# Designing a minibinder for a hydrogenase iron-sulfur subunit

A glutamate sits right beside a leucine at this site on a bacterial hydrogenase iron-sulfur subunit, placing a negative charge at the edge of a hydrophobic patch. Our binder is an 85-residue miniprotein that meets this surface with two helices and the loop between them.

Target sequence: MSQFEPKIVAFCCSNCASAAAQVSEKMGLHLPENVRIIQLPCTGRLDTLHILKALESGADGVYVAGCQPDSCQFKHGVEKAQKKVKQVQGILAELGMETERVALYNMSAGKGQLFIEAALEMVEKIRALGPSPVKG

Starting binder sequence: MSFEELKAKNIRIARLIINRFAEPDSPISPEEAMWMGEAFMRMLFAFLRKRNGGSLSPKFVRDFRRAERIARRFLRREVRRIANQ

That glutamate is the target's E94, and it faces the binder's first helix. The second helix runs along the target's L49, L52, I91 and L95 toward P133 and V134. All structures here are computer models, and the binding outcomes are predicted from them rather than measured. Each trial mutates the best binder so far, called the parent, and is compared with it.

Trial 1. In the variant with R to Y at position 42, the predicted interaction with the target is weakened. The parent's R42, on the second helix, forms a salt bridge with the target's E56. Tyrosine has no positive charge to offer, which may explain the loss, though the variant's pose is too uncertain to read its contacts. The parent stays.

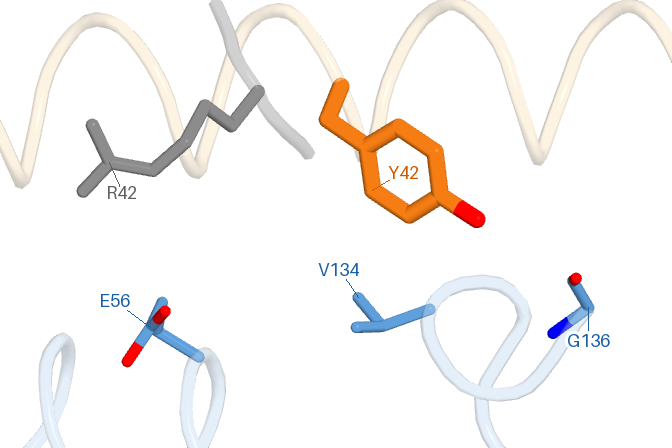
R to Y at position 42 near target E56, V134 and G136, with the old side chain in gray, the new one in orange and target residues in blue. These views use one predicted model apiece and draw its polar contacts as dashes; the text goes by what most predictions agree on, which may be fewer bonds.

Trial 2. Under F to Y at position 40 and K to L at position 50, predicted affinity moves sharply downward. On the parent's second helix, F40 rests against target L52, I91 and L95, while K50 lies on target P133 and hydrogen bonds to the backbone of P131. The variant cannot be placed reliably. A hydroxyl among hydrophobic residues could be costly, as could losing the hydrogen bond, but this trial cannot separate the two. Neither mutation is kept.

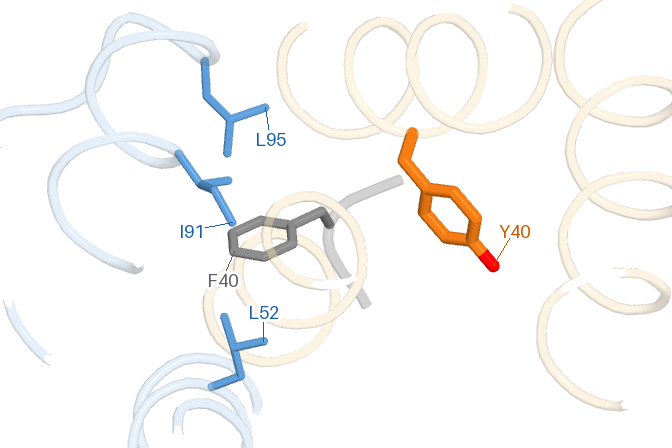
F to Y at position 40, with the variant laid onto the parent's pose beside target L52, I91 and L95.

Trial 3. With R to N introduced at position 42, the binder's computed affinity falls. Asparagine is polar, but it is short and neutral and cannot replace the salt bridge to target E56. The model again yields no trustworthy pose, so lost charge remains an inference, albeit one that also fits tyrosine. The binder keeps R42.

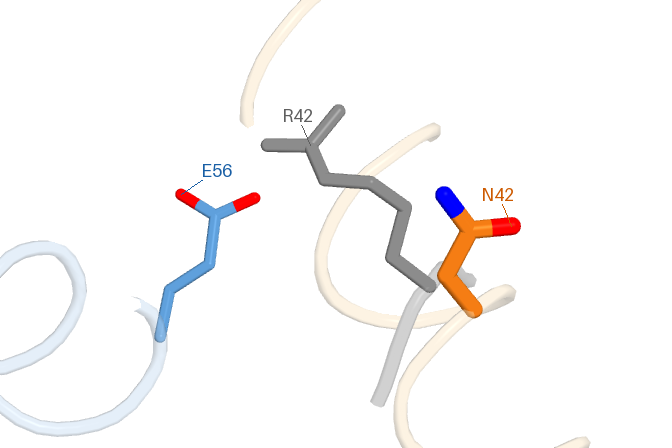
R to N at position 42, beside target E56.

Trial 4. The predicted affinity conferred by R to T at position 20 roughly equals that of the parent. R20, on the binder's first helix, has mixed surroundings: it forms a salt bridge with target D47 but sits near the positive charge of target K84. Threonine gives up both and touches target T48 instead. The gains and losses may cancel, and the mutation is not carried forward.

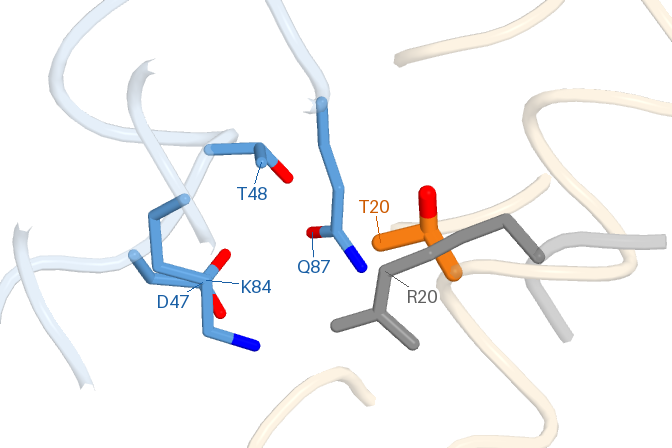
R to T at position 20, with target D47, T48, K84 and Q87.

Trial 5. A to V at position 39: a better binder, by prediction. The small alanine on the second helix only grazes target E56. Valine's extra methyl groups reach far enough to pack against both E56 and L52 of the target, probably filling space that alanine leaves open. This variant becomes the parent.

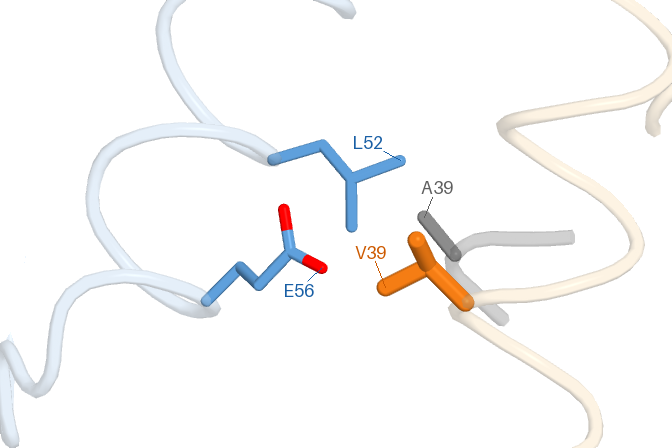
A to V at position 39, with target L52 and E56.

Trial 6. In the variant with M to V at position 36, the modelled interaction is weakened. The binder's M36, on the second helix, spans target L49 and L52, while the shorter valine reaches only L52. The binder's W35 and V39 also lose their hold on L52. Contacts appear elsewhere, including binder M43 with target M97, but apparently do not make up for the looser packing here. M36 stays.

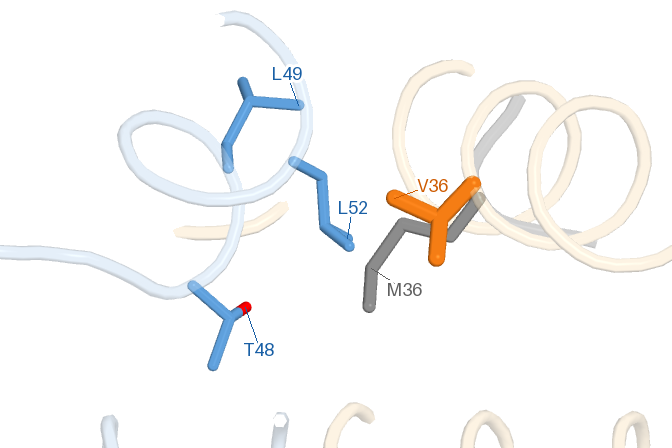
M to V at position 36, with target T48, L49 and L52.

Trial 7. Under R to M at position 20 and F to V at position 47, predicted affinity moves strongly upward. Methionine gives up arginine's salt bridge to target D47 and hydrogen bond to T48, but removes the like charge near target K84 and packs against Q87 and I91. On the second helix, valine keeps phenylalanine's contacts with target M97 and P133 while releasing L95 and G96. Methionine's reach to I91, which threonine lacks, may help, or the smaller valine may simply fit more easily. Neither mutation is tested alone, and both enter the new parent.

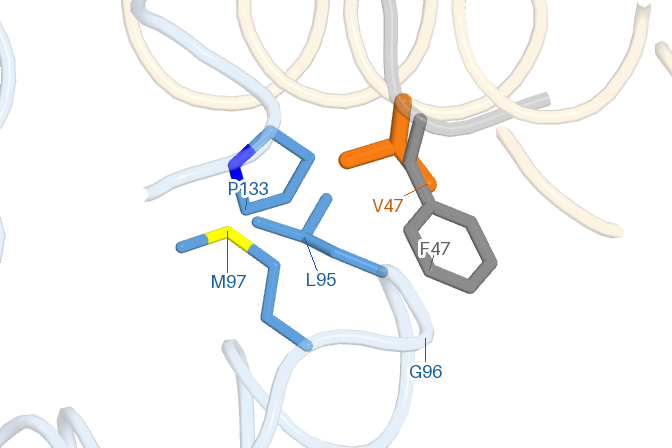
F to V at position 47, with target L95, G96, M97 and P133.

Trial 8. With M to F introduced at position 36, expected affinity falls. Phenylalanine retains methionine's contacts with target L49 and L52 and adds T48, so the contacts alone do not explain the result. Perhaps a rigid ring follows this surface less well than a flexible chain. The parent is unchanged.

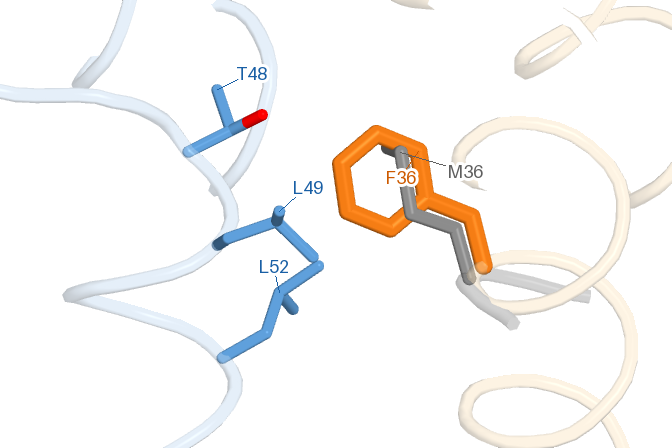
M to F at position 36, with target T48, L49 and L52.

Trial 9. The predicted affinity conferred by M to W at position 36 and F to Y at position 40 trails far behind the parent's. Tryptophan touches target T48 and L49 but loses L52. Nearby, binder E32 leaves target L49, and binder W35 leaves target K53. Tyrosine meets target L52 and I91 just as phenylalanine does, while bringing a polar hydroxyl to them. It also features in the large drop of trial 2, which makes it suspect, but it has a companion mutation each time. The pair is discarded.

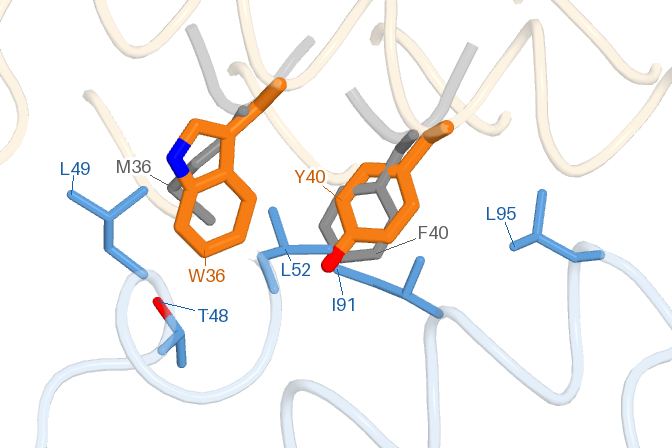
M to W at position 36 and F to Y at position 40, with target T48, L49, L52, I91 and L95.

Trial 10. K to R at position 50 and L to V at position 56: essentially no change in predicted binding. Arginine lies against target P133 as lysine does, and adds hydrogen bonds to the target backbone at P131 and S132. Binder position 56 is in a loop and makes no lasting contact with either side chain. The binder's M43 loses target L55, which might offset the new bonds. Neither mutation is adopted.

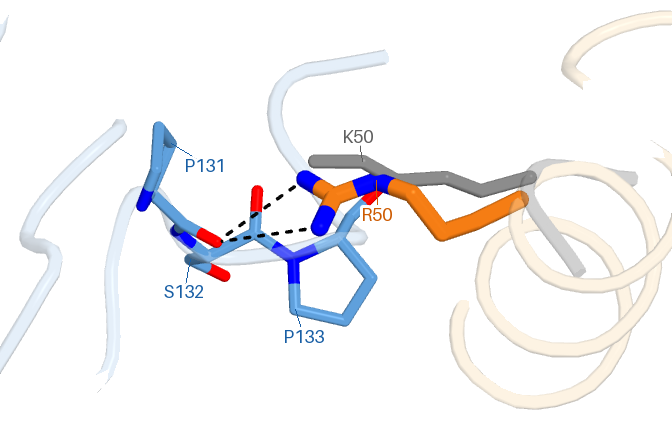
K to R at position 50, with target P131, S132 and P133.

Trial 11. In the variant with S to Y at position 26, the predicted interaction is preserved. This binder loop serine hydrogen bonds to target K84, whereas tyrosine lies against target K80 and K83, whose long side chains can support a ring. The binder also loses the hydrogen bond from its E23 to target Q87 and the contact from its M43 to target L55. It looks like an even trade, and S26 stays.

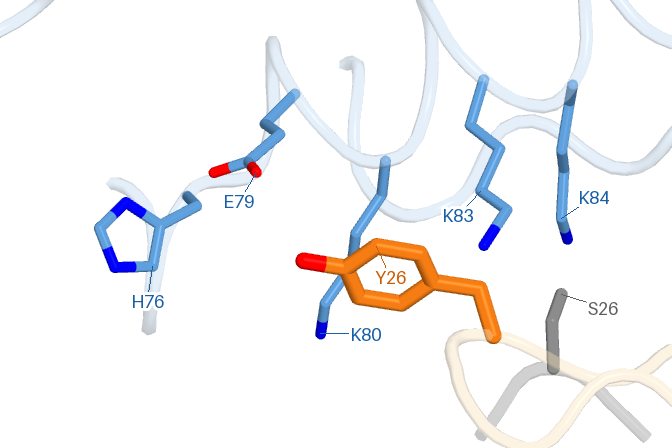
S to Y at position 26, with target residues including K80, K83 and K84.

Trial 12. Under E to Y at position 23, computed affinity moves downward. From the binder's loop, E23 forms a salt bridge with target K83 and a hydrogen bond with Q87. Tyrosine finds no steady partner, and packing is also lost between binder M20 and target Q87 and between binder A46 and target V134. A carboxylate seems well matched to this lysine-rich edge of the site, and E23 is retained.

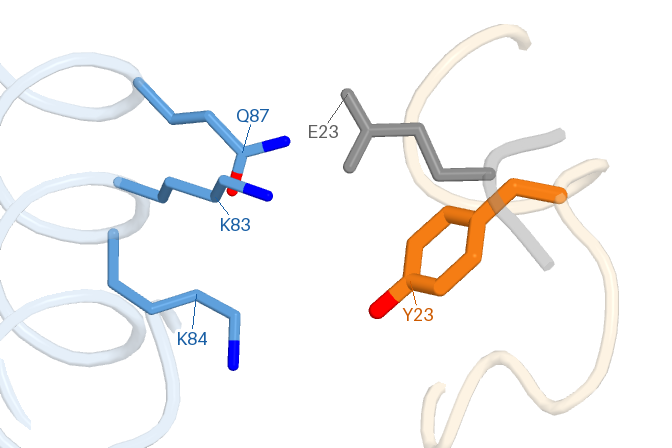
E to Y at position 23, with target K83, K84 and Q87.

Trial 13. With N to D introduced at position 19, predicted affinity holds steady. This first-helix position makes no consistent contact with the target before or after. The new negative charge is probably too far from the target to matter much, and the parent stays.

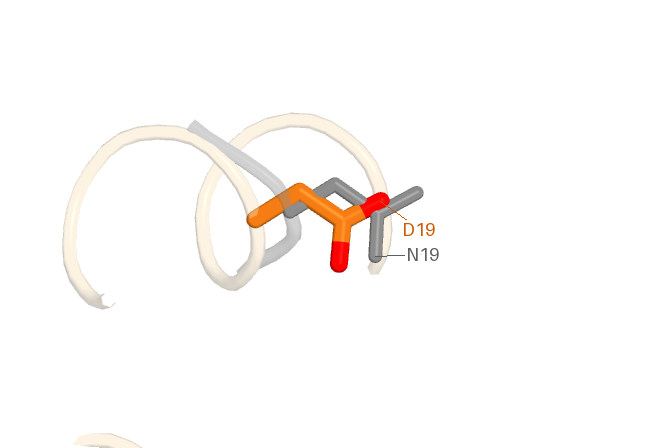
N to D at position 19, with no target residue close enough to be drawn.

Trial 14. The modelled affinity conferred by K to R at position 9 and L to A at position 16 about equals the parent's. Both sit on the first helix. The binder's K9 packs against target E94, forms a salt bridge with it and hydrogen bonds to its backbone, while arginine keeps only the backbone bond. At position 16, alanine retains leucine's contact with target I91 but loses E94. The contacts do not explain why this thinner interface fares as well. Neither mutation is kept.

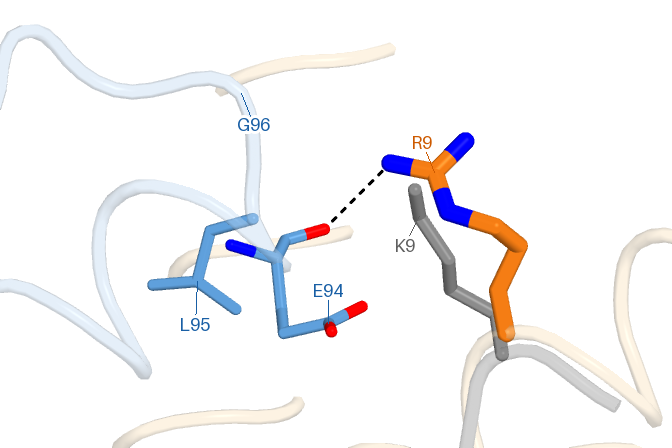
K to R at position 9, with target E94, L95 and G96.

Trial 15. K to D at position 9: a worse binder, as modelled. Aspartate loses all of lysine's interactions with target E94, and binder A46 slips away from target V134. Since arginine is tolerated in trial 14, the likely preference is for a long, positive side chain that can donate a hydrogen bond. A short acid may instead be repelled by E94. The binder keeps K9.

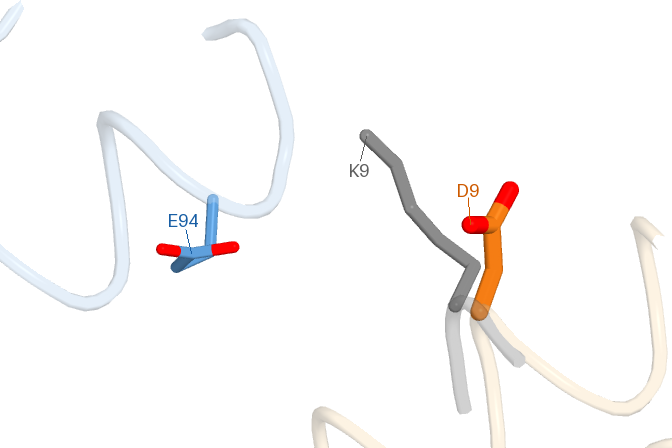
K to D at position 9, beside target E94.

Trial 16. In the variant with A to K at position 46, the computed interaction is preserved. Both side chains touch target V134 from the second helix. Lysine's hydrocarbon stem can presumably do the job of alanine's methyl group, while its charged tip gains no partner. Alanine stays.

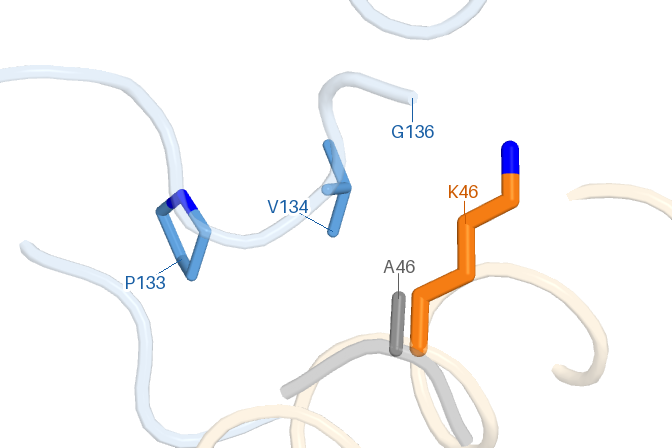
A to K at position 46, with target P133, V134 and G136.

Trial 17. Under R to K at position 42, predicted affinity hardly moves. Lysine only brushes target E56, where arginine makes a salt bridge. Set beside the losses with tyrosine and asparagine, this suggests that a nearby positive charge matters more than the exact bridge, although those trials use an earlier parent. The binder retains R42.

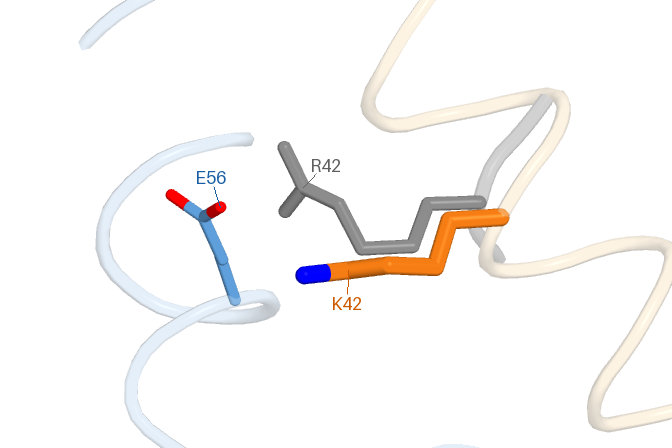
R to K at position 42, beside target E56.

Trial 18. With R to E introduced at position 51, expected affinity holds steady. The parent's R51, on the second helix, is only just in reach of target G96, and glutamate makes no stable contact. The salt bridge from binder K9 to target E94 disappears, as does the contact from binder A46 to target V134, without evident cost. Position 51 seems peripheral enough to tolerate a charge reversal, and the parent stands.

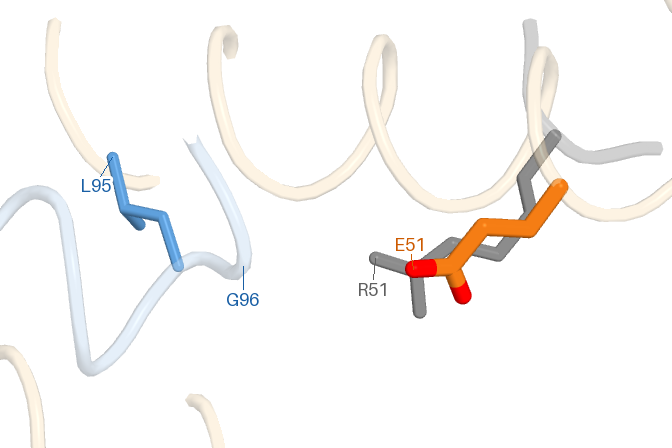
R to E at position 51, with target L95 and G96.

Trial 19. The predicted affinity conferred by F to A at position 40 exceeds that of the parent. Phenylalanine packs against target L52 and I91, while alanine merely skims I91 and L95. Further along the binder's helix, M43 gains target E56 and K50 gains target G136. Meanwhile, binder I13, E32 and W35 lose target L95, L49 and L52, respectively. These contacts offer no clear explanation, but removing the ring may let the helix settle more comfortably, which would also fit the poor showing of the variants with tyrosine here. The mutation is kept.

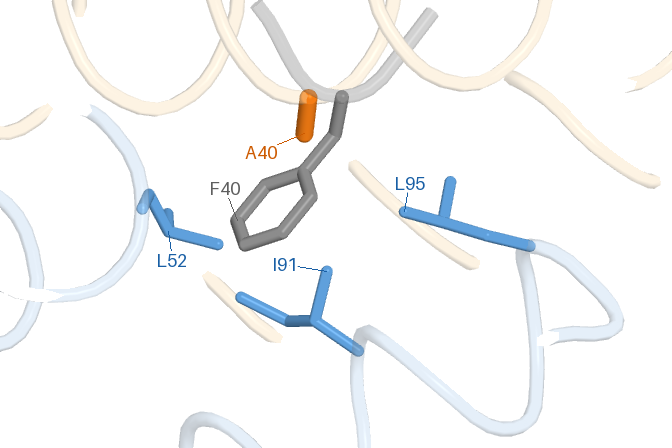
F to A at position 40, with target L52, I91 and L95.

The best design overall is the variant from trial 19. It carries R to M at position 20, A to V at position 39, F to A at position 40 and F to V at position 47. It is predicted to bind far better than the starting design, and its interface is modelled with confidence.

Final binder sequence: MSFEELKAKNIRIARLIINMFAEPDSPISPEEAMWMGEVAMRMLFAVLRKRNGGSLSPKFVRDFRRAERIARRFLRREVRRIANQ

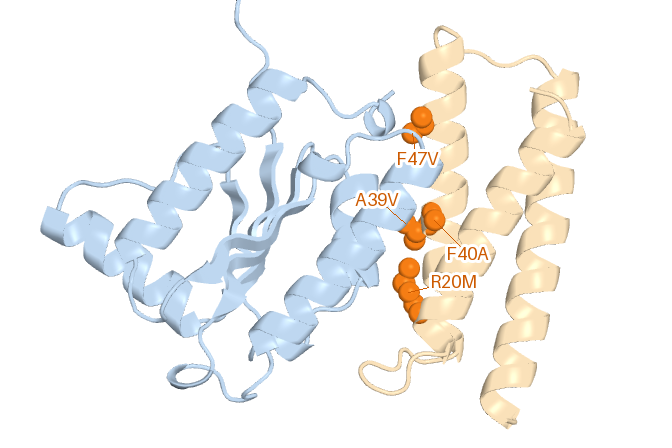
The whole final complex, with the target in pale blue, the binder in pale orange and the side chains that differ from the start as orange spheres.

So what does this target want from a binder? Across its hydrophobic patch, the predictions favor nonpolar side chains of carefully matched size. On the binder's second helix, that means flexible methionine at position 36 against target L49 and L52, valine at 39 against target L52 and E56, and small alanine at 40. Methionine at 20 and valine at 47 are favored as a pair. The binder's W35, M43 and L44 also pack against the target in the final model, though no trial mutates them.

Around that patch, the predictions favor complementary charges: lysine or arginine at position 9 facing target E94, glutamate at 23 facing target K83 and Q87, and arginine or lysine at 42 facing target E56. The binder's R12 also pairs with E94 but is untested. Positions 19, 26, 46 and 51 tolerate the mutations tried, as do 50 and 56 when changed together to arginine and valine.

The predictions argue against an acid at position 9, tyrosine at 23, neutral replacements at 42, and valine or an aromatic ring at 36. Tyrosine at 40 is suspect too, although it is never tried alone. A larger side chain that touches more of this target is no guarantee of better predicted binding.